# Side-chain requirements for a nanobody against an Hpt domain

A helical surface that mixes nonpolar and charged side chains poses two problems at once: a binder must cover the greasy parts without crowding them, and it must accommodate the charges around them. The site examined here, on an Hpt domain-containing protein from Eisenbergiella tayi, was such a surface.

Target sequence: MKFLKMVLKDTSFKDLCDAMEEQDYEKAFRAVHTLKGVLLNLGLTVQGRYAAALTEALRGRQENEEIKPLFTQLVSSYGEMCSAIKELAETSETGGIQNG

Starting nanobody sequence: EVKLVESGGGLVQPGGSLRLSCAASGSLSNFLAIGWYRQTPGKQRDLVADIIAGVKLNYGDSVKGRFTISRDNTKNTVYLQMNSLKPEDTAVYYCYGEDFTLNDYWGQGTQVTVSS

The two are predicted to dock like this:
């Protein structure tokens, strides 16, 4: 439940995705730095480590060859997290684990 | 509001090719995930291919190497190029999108039939 609440309320991941599409590396750095803090505060260590690596690659606020591979890794891990959250929410809502 | 409209389905012989298109009513940047599922009668929809945040491509095991997903942001359109088609690829193909708050959006589906 707390992870679903974070996904619904936190805008930093979408802001990062928008910034990367625009090639706005100042905005991308600010977004991933915020996202890193959110993920680590919730104990999402795997996603947080990917966000931390991308934060360091973006610290210079300019294009380099590490950014896109690191962004892709973060996207993959974040997407897997969202799928797991959605599956758990659907299971709880349908009562598929237990009668009632 | 959000609408996804498929086109490009039809009848094709085994070994043939088709290209499906999915036109979105809004910007593709609004989707966390966008892509294609397929369904045969009596079965659940299966992932064919999707794009996560514009950068991570995923494919179902049975279509890897034969199908290619792509997008054109200026046309708000996602494509599925299907090569080396087999009878088991016969299905209704649905465009699927998921926004950043995890809401799902489905197209009406387009029939793909690979020869008798």
């Amino acid at each position: 439940m707390k992870f679903l609440k974070m996904v619904l309320k936190d805008t930093s991941f979408k802001d990062l995705c928008d910034a990367m599409e625009e090639q706005d590396y100042e905005k991308a750095f600010r977004a991933v730095h915020t996202l890193k803090g959110v993920l680590l505060n919730l104990g999402l260590t795997v996603q947080g480590r990917y966000a931390a690596a991308l934060t360091e690659a973006l610290r210079g606020r300019q294009e380099n060859e590490e950014i896109k591979p690191l962004f892709t890794q973060l996207v993959s891990s974040y997407g897997e997290m969202c799928s797991a959250i959605k599956e758990l929410a659907e299971t709880s809502e349908t009562g598929g684990i237990q009668n009632g | 509001e959000v609408k996804l409209v498929e086109s490009g389905g039809g009848l094709v012989q085994p070994g043939g090719s088709l290209r499906l298109s999915c036109a979105a009513s809004g910007s593709l940047s609004n989707f966390l995930a966008i892509g294609w599922y397929r369904q045969t009668p009596g079965k659940q929809r299966d992932l064919v291919a999707d794009i996560i945040a514009g950068v991570k491509l995923n494919y179902g095991d049975s279509v890897k190497g034969r199908f290619t997903i792509s997008r054109d942001n200026t046309k708000n359109t996602v494509y599925l190029q299907m090569n080396s088609l087999k009878p088991e690829d016969t299905a209704v193909y649905y465009c699927y999108g998921e926004d950043f708050t995890l809401n799902d959006y489905w197209g009406q589906g387009t029939q793909v039939t690979v020869s008798s």

All structures and binding effects were computed estimates, and none was tested experimentally. Residues were numbered sequentially along each chain, not by an antibody scheme. Each mutant was built on and compared with the template, the best design up to that point.

## CDR3 and CDR2 near target L8 and V75

Binder T101, in CDR3, rested against target L8 and was mutated to aspartate. After T101D, the predicted affinity was lower. D101 only grazed L8, and binder L102 lost contact with target V7. A carboxylate was probably a poor neighbor for this nonpolar patch.

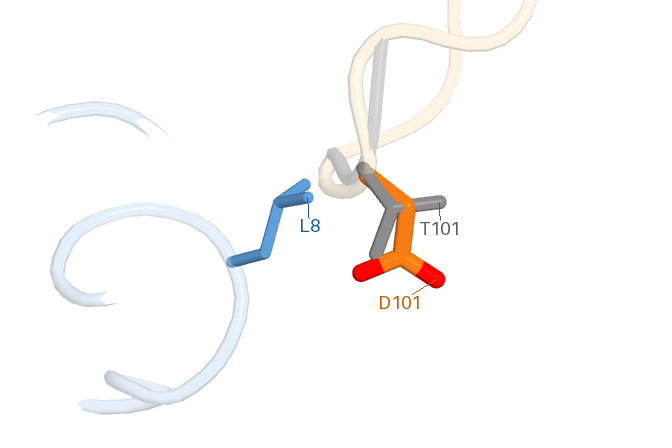
T101D beside target L8, with the old side chain gray, the new one orange and target residues blue, as in all close-ups. Dashes in these pictures mark polar contacts in a single prediction; the text follows the consensus of the predictions, so the two can differ.

I52R and A53I replaced neighboring CDR2 residues that both contacted target V75. This mutant was predicted to bind far less tightly than the template. No reliable bound structure emerged. Buried charge at 52 or added bulk at 53 could have been responsible.

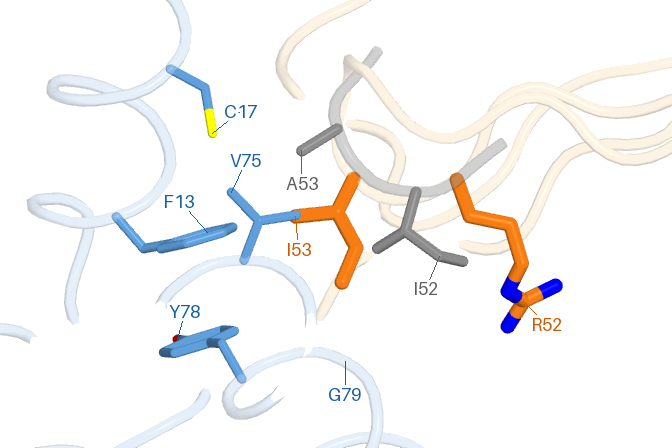
I52R and A53I with target F13, C17, V75, Y78 and G79.

I52L and V55A altered two CDR2 residues lying on target V75, with V55 also reaching F71. With both introduced, the modeled complex was weaker. L52 retained V75, but A55 kept only F71. Binder A53 gained target F13, while L102 moved from target V7 to L8, which T101 released. Reduced coverage of V75 was a plausible cause.

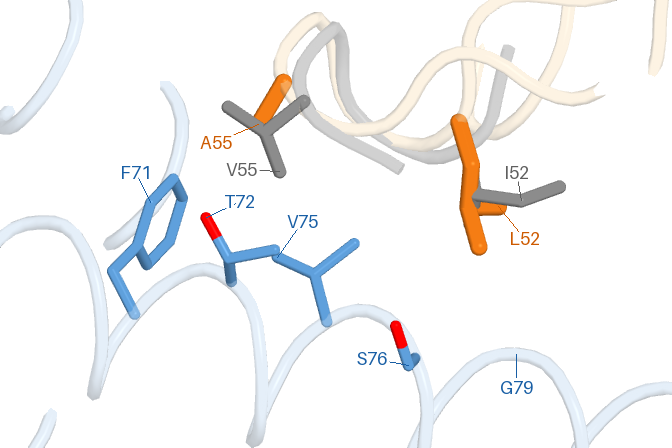
I52L and V55A with target F71, T72, V75, S76 and G79.

S29P changed a CDR1 serine that brushed target K14 and D18, while T101V removed the hydroxyl of the threonine on L8. The pair sharply weakened predicted binding. The complex could not be modeled with confidence. Proline may have distorted CDR1, although its effect was not separated from the valine's.

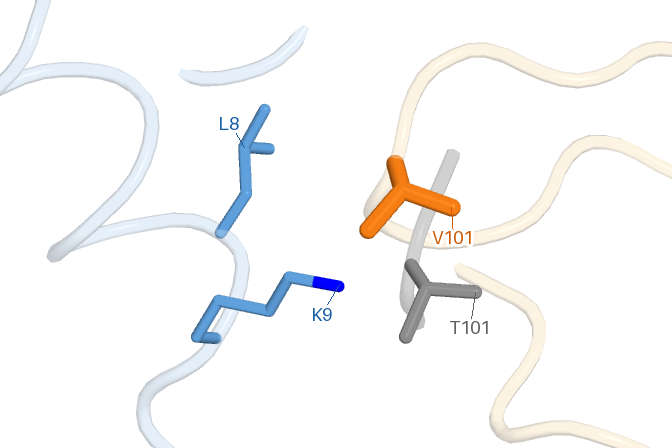
T101V with target L8 and K9.

I52M alone replaced the branched CDR2 residue on target V75. Afterward, the computed affinity was higher, and the mutant became the template. M52 kept V75 and reached G79, although binder K56 lost target S76 and L102 lost V7. The long, flexible methionine probably filled the space that glycine leaves on a helix surface.

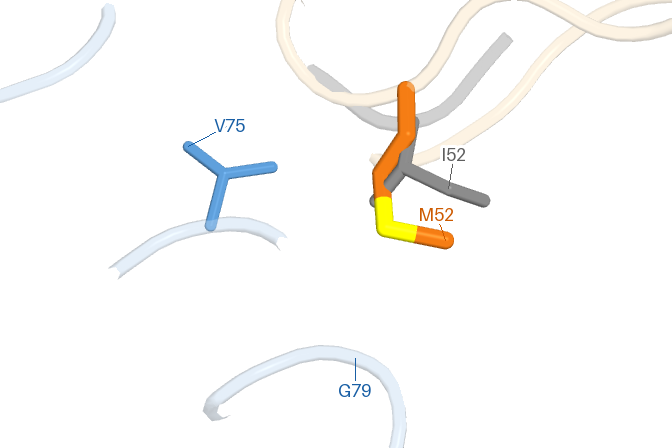
I52M with target V75 and G79.

## CDR2 and the patch around target C82

V55W enlarged the CDR2 valine on target F71 and V75, and L102D put a charge in place of the CDR3 leucine on C82, I85 and K86. This mutant was expected to bind much less tightly. Its placement on the target was uncertain. Either an oversized ring or a carboxylate stripped of water could explain the loss.

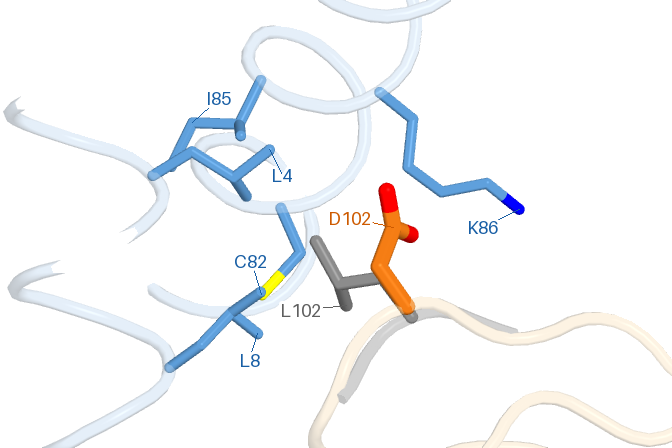
L102D, overlaid on the template's pose, with target L4, L8, C82, I85 and K86.

A53G and T101S each removed a methyl group, from residues touching target V75 and L8, respectively. When they were introduced, the predicted complex was tighter, and both were carried forward. G53 lay lightly against C17, F71 and V75, and S101 made no lasting contact. Binder L32 gained target F13, and V55 and K56 both gained T72. The smaller residues may have let the loops settle closer, though neither could be credited individually.

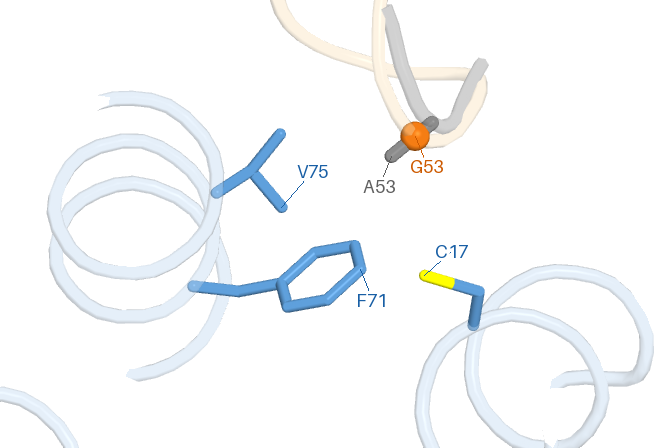
A53G with target C17, F71 and V75.

L102K replaced the leucine then resting on target C82 and K86. The mutation greatly weakened modeled binding. No dependable docked arrangement was found. Lysine probably brought an unwelcome charge onto nonpolar surface, next to the like charge of K86.

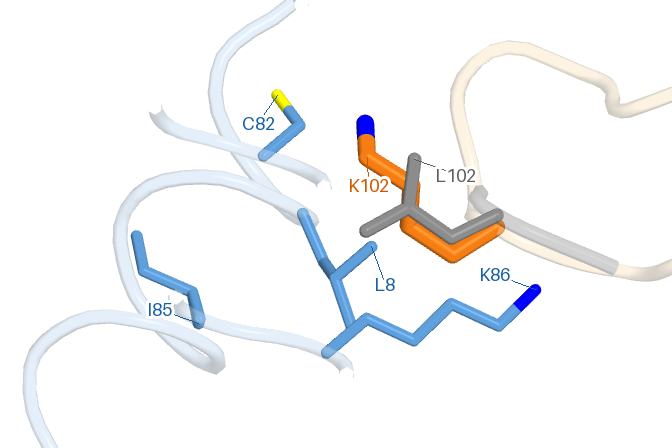
L102K with target L8, C82, I85 and K86.

G53M added a side chain where glycine skimmed target C17, F71 and V75, and L102F put a ring in place of the leucine on C82 and K86. After these mutations, the predicted affinity was far lower. The binding mode was unresolved. Both residues were nonpolar, so size or shape was the likelier problem.

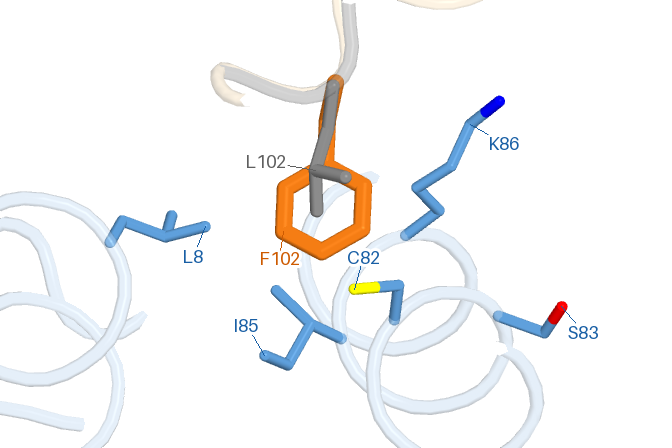
L102F, overlaid on the template's pose, with target L8, C82, S83, I85 and K86.

F100I and L102V shrank two CDR3 residues, the first lying on target F13, K14 and C17 and the second on C82 and K86. The mutant was predicted to bind far more weakly. It yielded no trustworthy complex. The shorter, β-branched side chains may have fallen short of the surface.

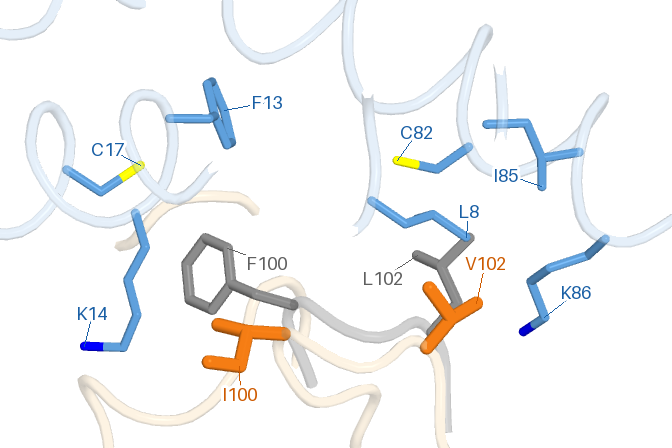
F100I and L102V, overlaid on the template's pose, with target L8, F13, K14, C17, C82, I85 and K86.

## The surface around target F71 and F13

V55P and K56R changed adjacent CDR2 residues, the valine contacting target F71, T72 and V75 and the lysine T72 and S76. With both present, the computed complex was much weaker. P55 nevertheless kept all the valine's partners, and R56 traded the lysine's packing for a hydrogen bond to S76. These contacts did not explain so large a loss; proline may have strained the loop.

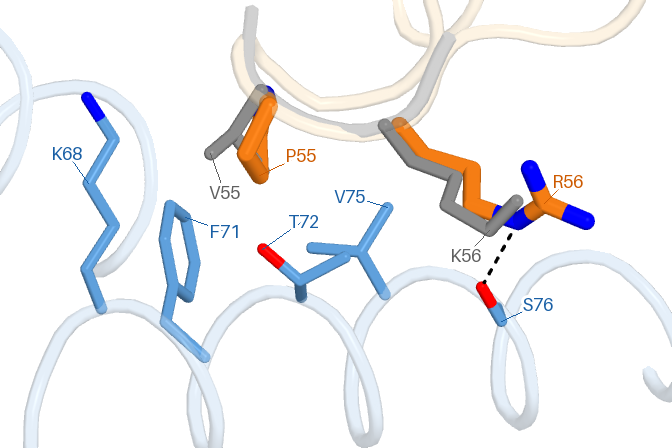
V55P and K56R with target K68, F71, T72, V75 and S76.

G53F placed an aromatic ring at the CDR2 glycine that lightly touched target C17, F71 and V75. It severely weakened predicted binding. No credible complex was obtained. This single mutation suggested little room at 53, consistent with the paired mutants carrying isoleucine or methionine there.

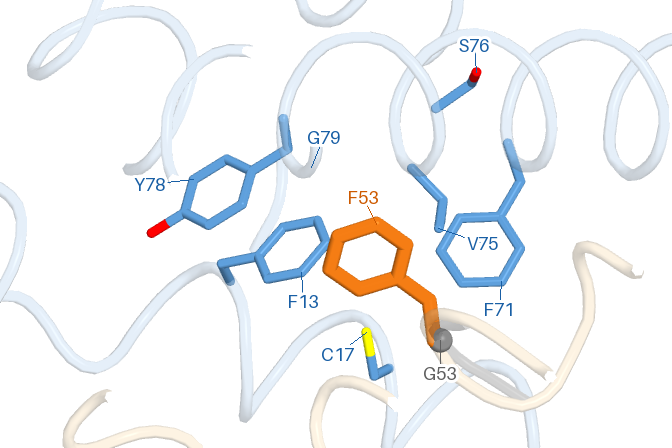
G53F, overlaid on the template's pose, with target F13, C17, F71, V75, S76, Y78 and G79.

N30Q lengthened a CDR1 residue that grazed target K14, and F100M replaced the ring on F13, K14 and C17. After this pair, the modeled affinity was lower. Q30 remained peripheral, M100 lost C17, and binder E98 no longer packed against target K86. Methionine probably covered the patch less fully than phenylalanine.

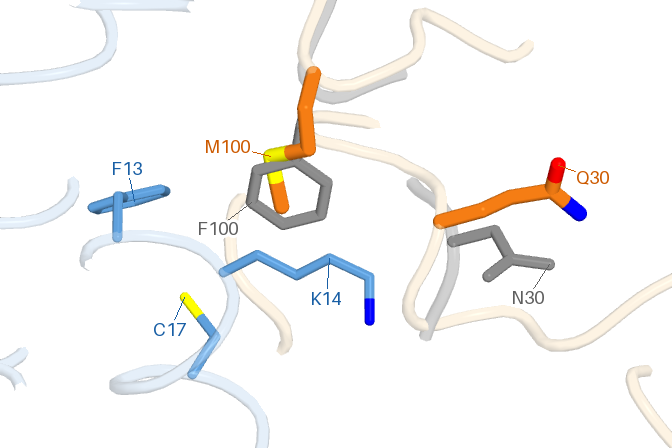
N30Q and F100M with target F13, K14 and C17.

F100T and L102Q made two CDR3 residues polar, one on target F13, K14 and C17 and the other on C82 and K86. This mutant was expected to bind far less tightly. Its bound position could not be established. The loop had probably lost too much nonpolar surface.

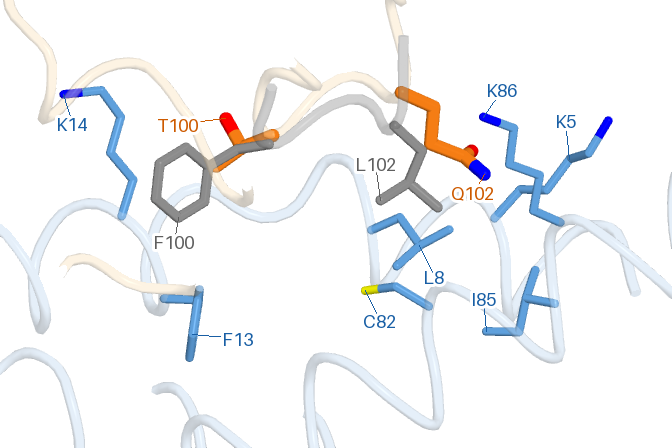
F100T and L102Q with target K5, L8, F13, K14, C82, I85 and K86.

## The rim near target K14, K86 and L8

N30D added a charge to the CDR1 residue near target K14, and E98R reversed that of a CDR3 glutamate that packed against and formed a salt bridge with K86. When both were introduced, the predicted complex was tighter, and the mutant became the template. R98 hydrogen-bonded to S83 despite the nearby like charge of K86, and the backbone of binder L102 gained a hydrogen bond to K86. D30 still only grazed K14. The new bonds, or attraction between D30 and K14, may have outweighed the lost salt bridge.

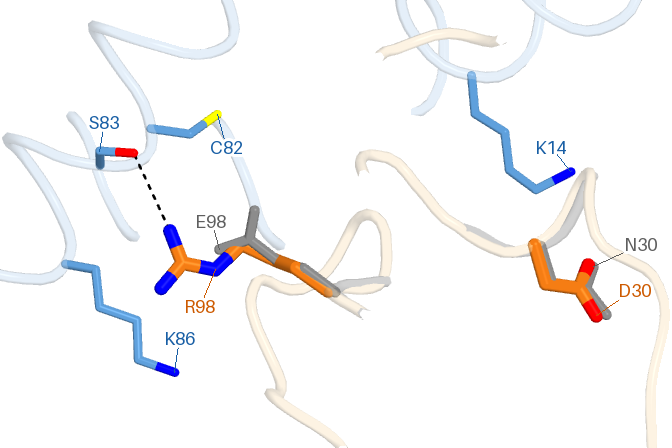
N30D and E98R with target K14, C82, S83 and K86.

S101D introduced a carboxylate at the CDR3 serine, then in faint contact with target L8. The mutation weakened computed binding. D101 remained marginal to L8, and binder L102 lost target V7, as with T101D. The repetition suggested that aspartate here unsettled the neighboring leucine.

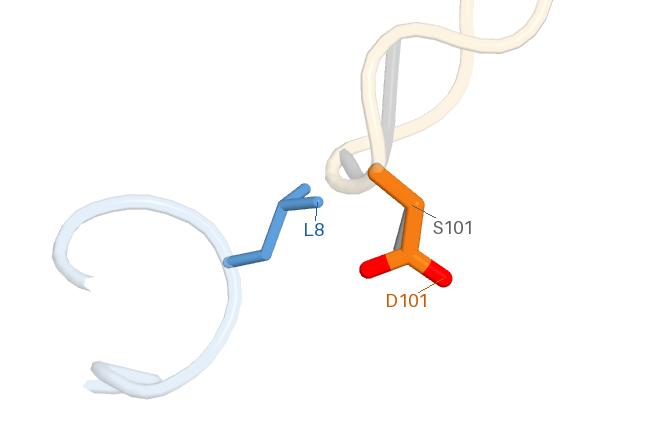
S101D with target L8.

## What the site favored

The best design carried N30D, I52M, A53G, E98R and T101S. It was predicted to bind far better than the starting nanobody, with a confidently modeled interface.

Final sequence: EVKLVESGGGLVQPGGSLRLSCAASGSLSDFLAIGWYRQTPGKQRDLVADIMGGVKLNYGDSVKGRFTISRDNTKNTVYLQMNSLKPEDTAVYYCYGRDFSLNDYWGQGTQVTVSS

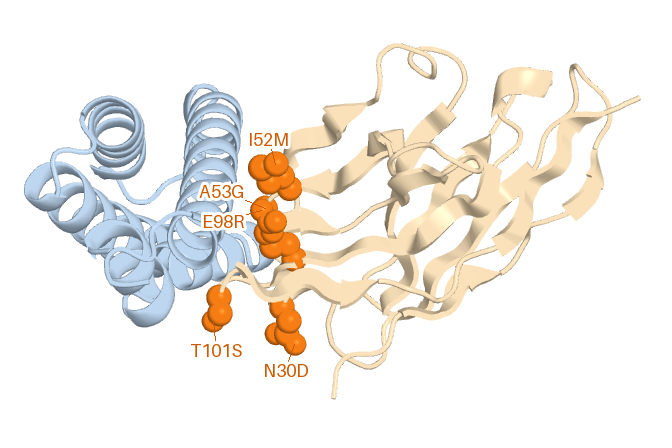
The final complex, with the target pale blue, the binder pale orange and side chains differing from the start as orange spheres.

The predictions favored a fitted nonpolar core. In CDR2, this meant methionine at 52 over target V75 and G79, little or no side chain at 53, and valine at 55 against K68, F71, T72 and V75. In CDR3, it meant phenylalanine at 100 on F13, K14 and C17, and leucine at 102 on V7, C82 and K86, with a small, neutral residue between them. Support for V55 and F100 came only from paired mutations. Binder L32, never varied, added contact with target F13 and C82.

Polar contacts bordered this core. Binder R71 and N73 engaged target E21, and D104 formed a salt bridge with K86, though none of the three was varied. R98, bonded to target S83, was favored in combination with D30.

The predictions argued most directly against bulk at binder position 53, aspartate at 101 and lysine at 102. Every other replacement of L102, and proline at 29 or 55, also fared poorly, but always alongside a second mutation.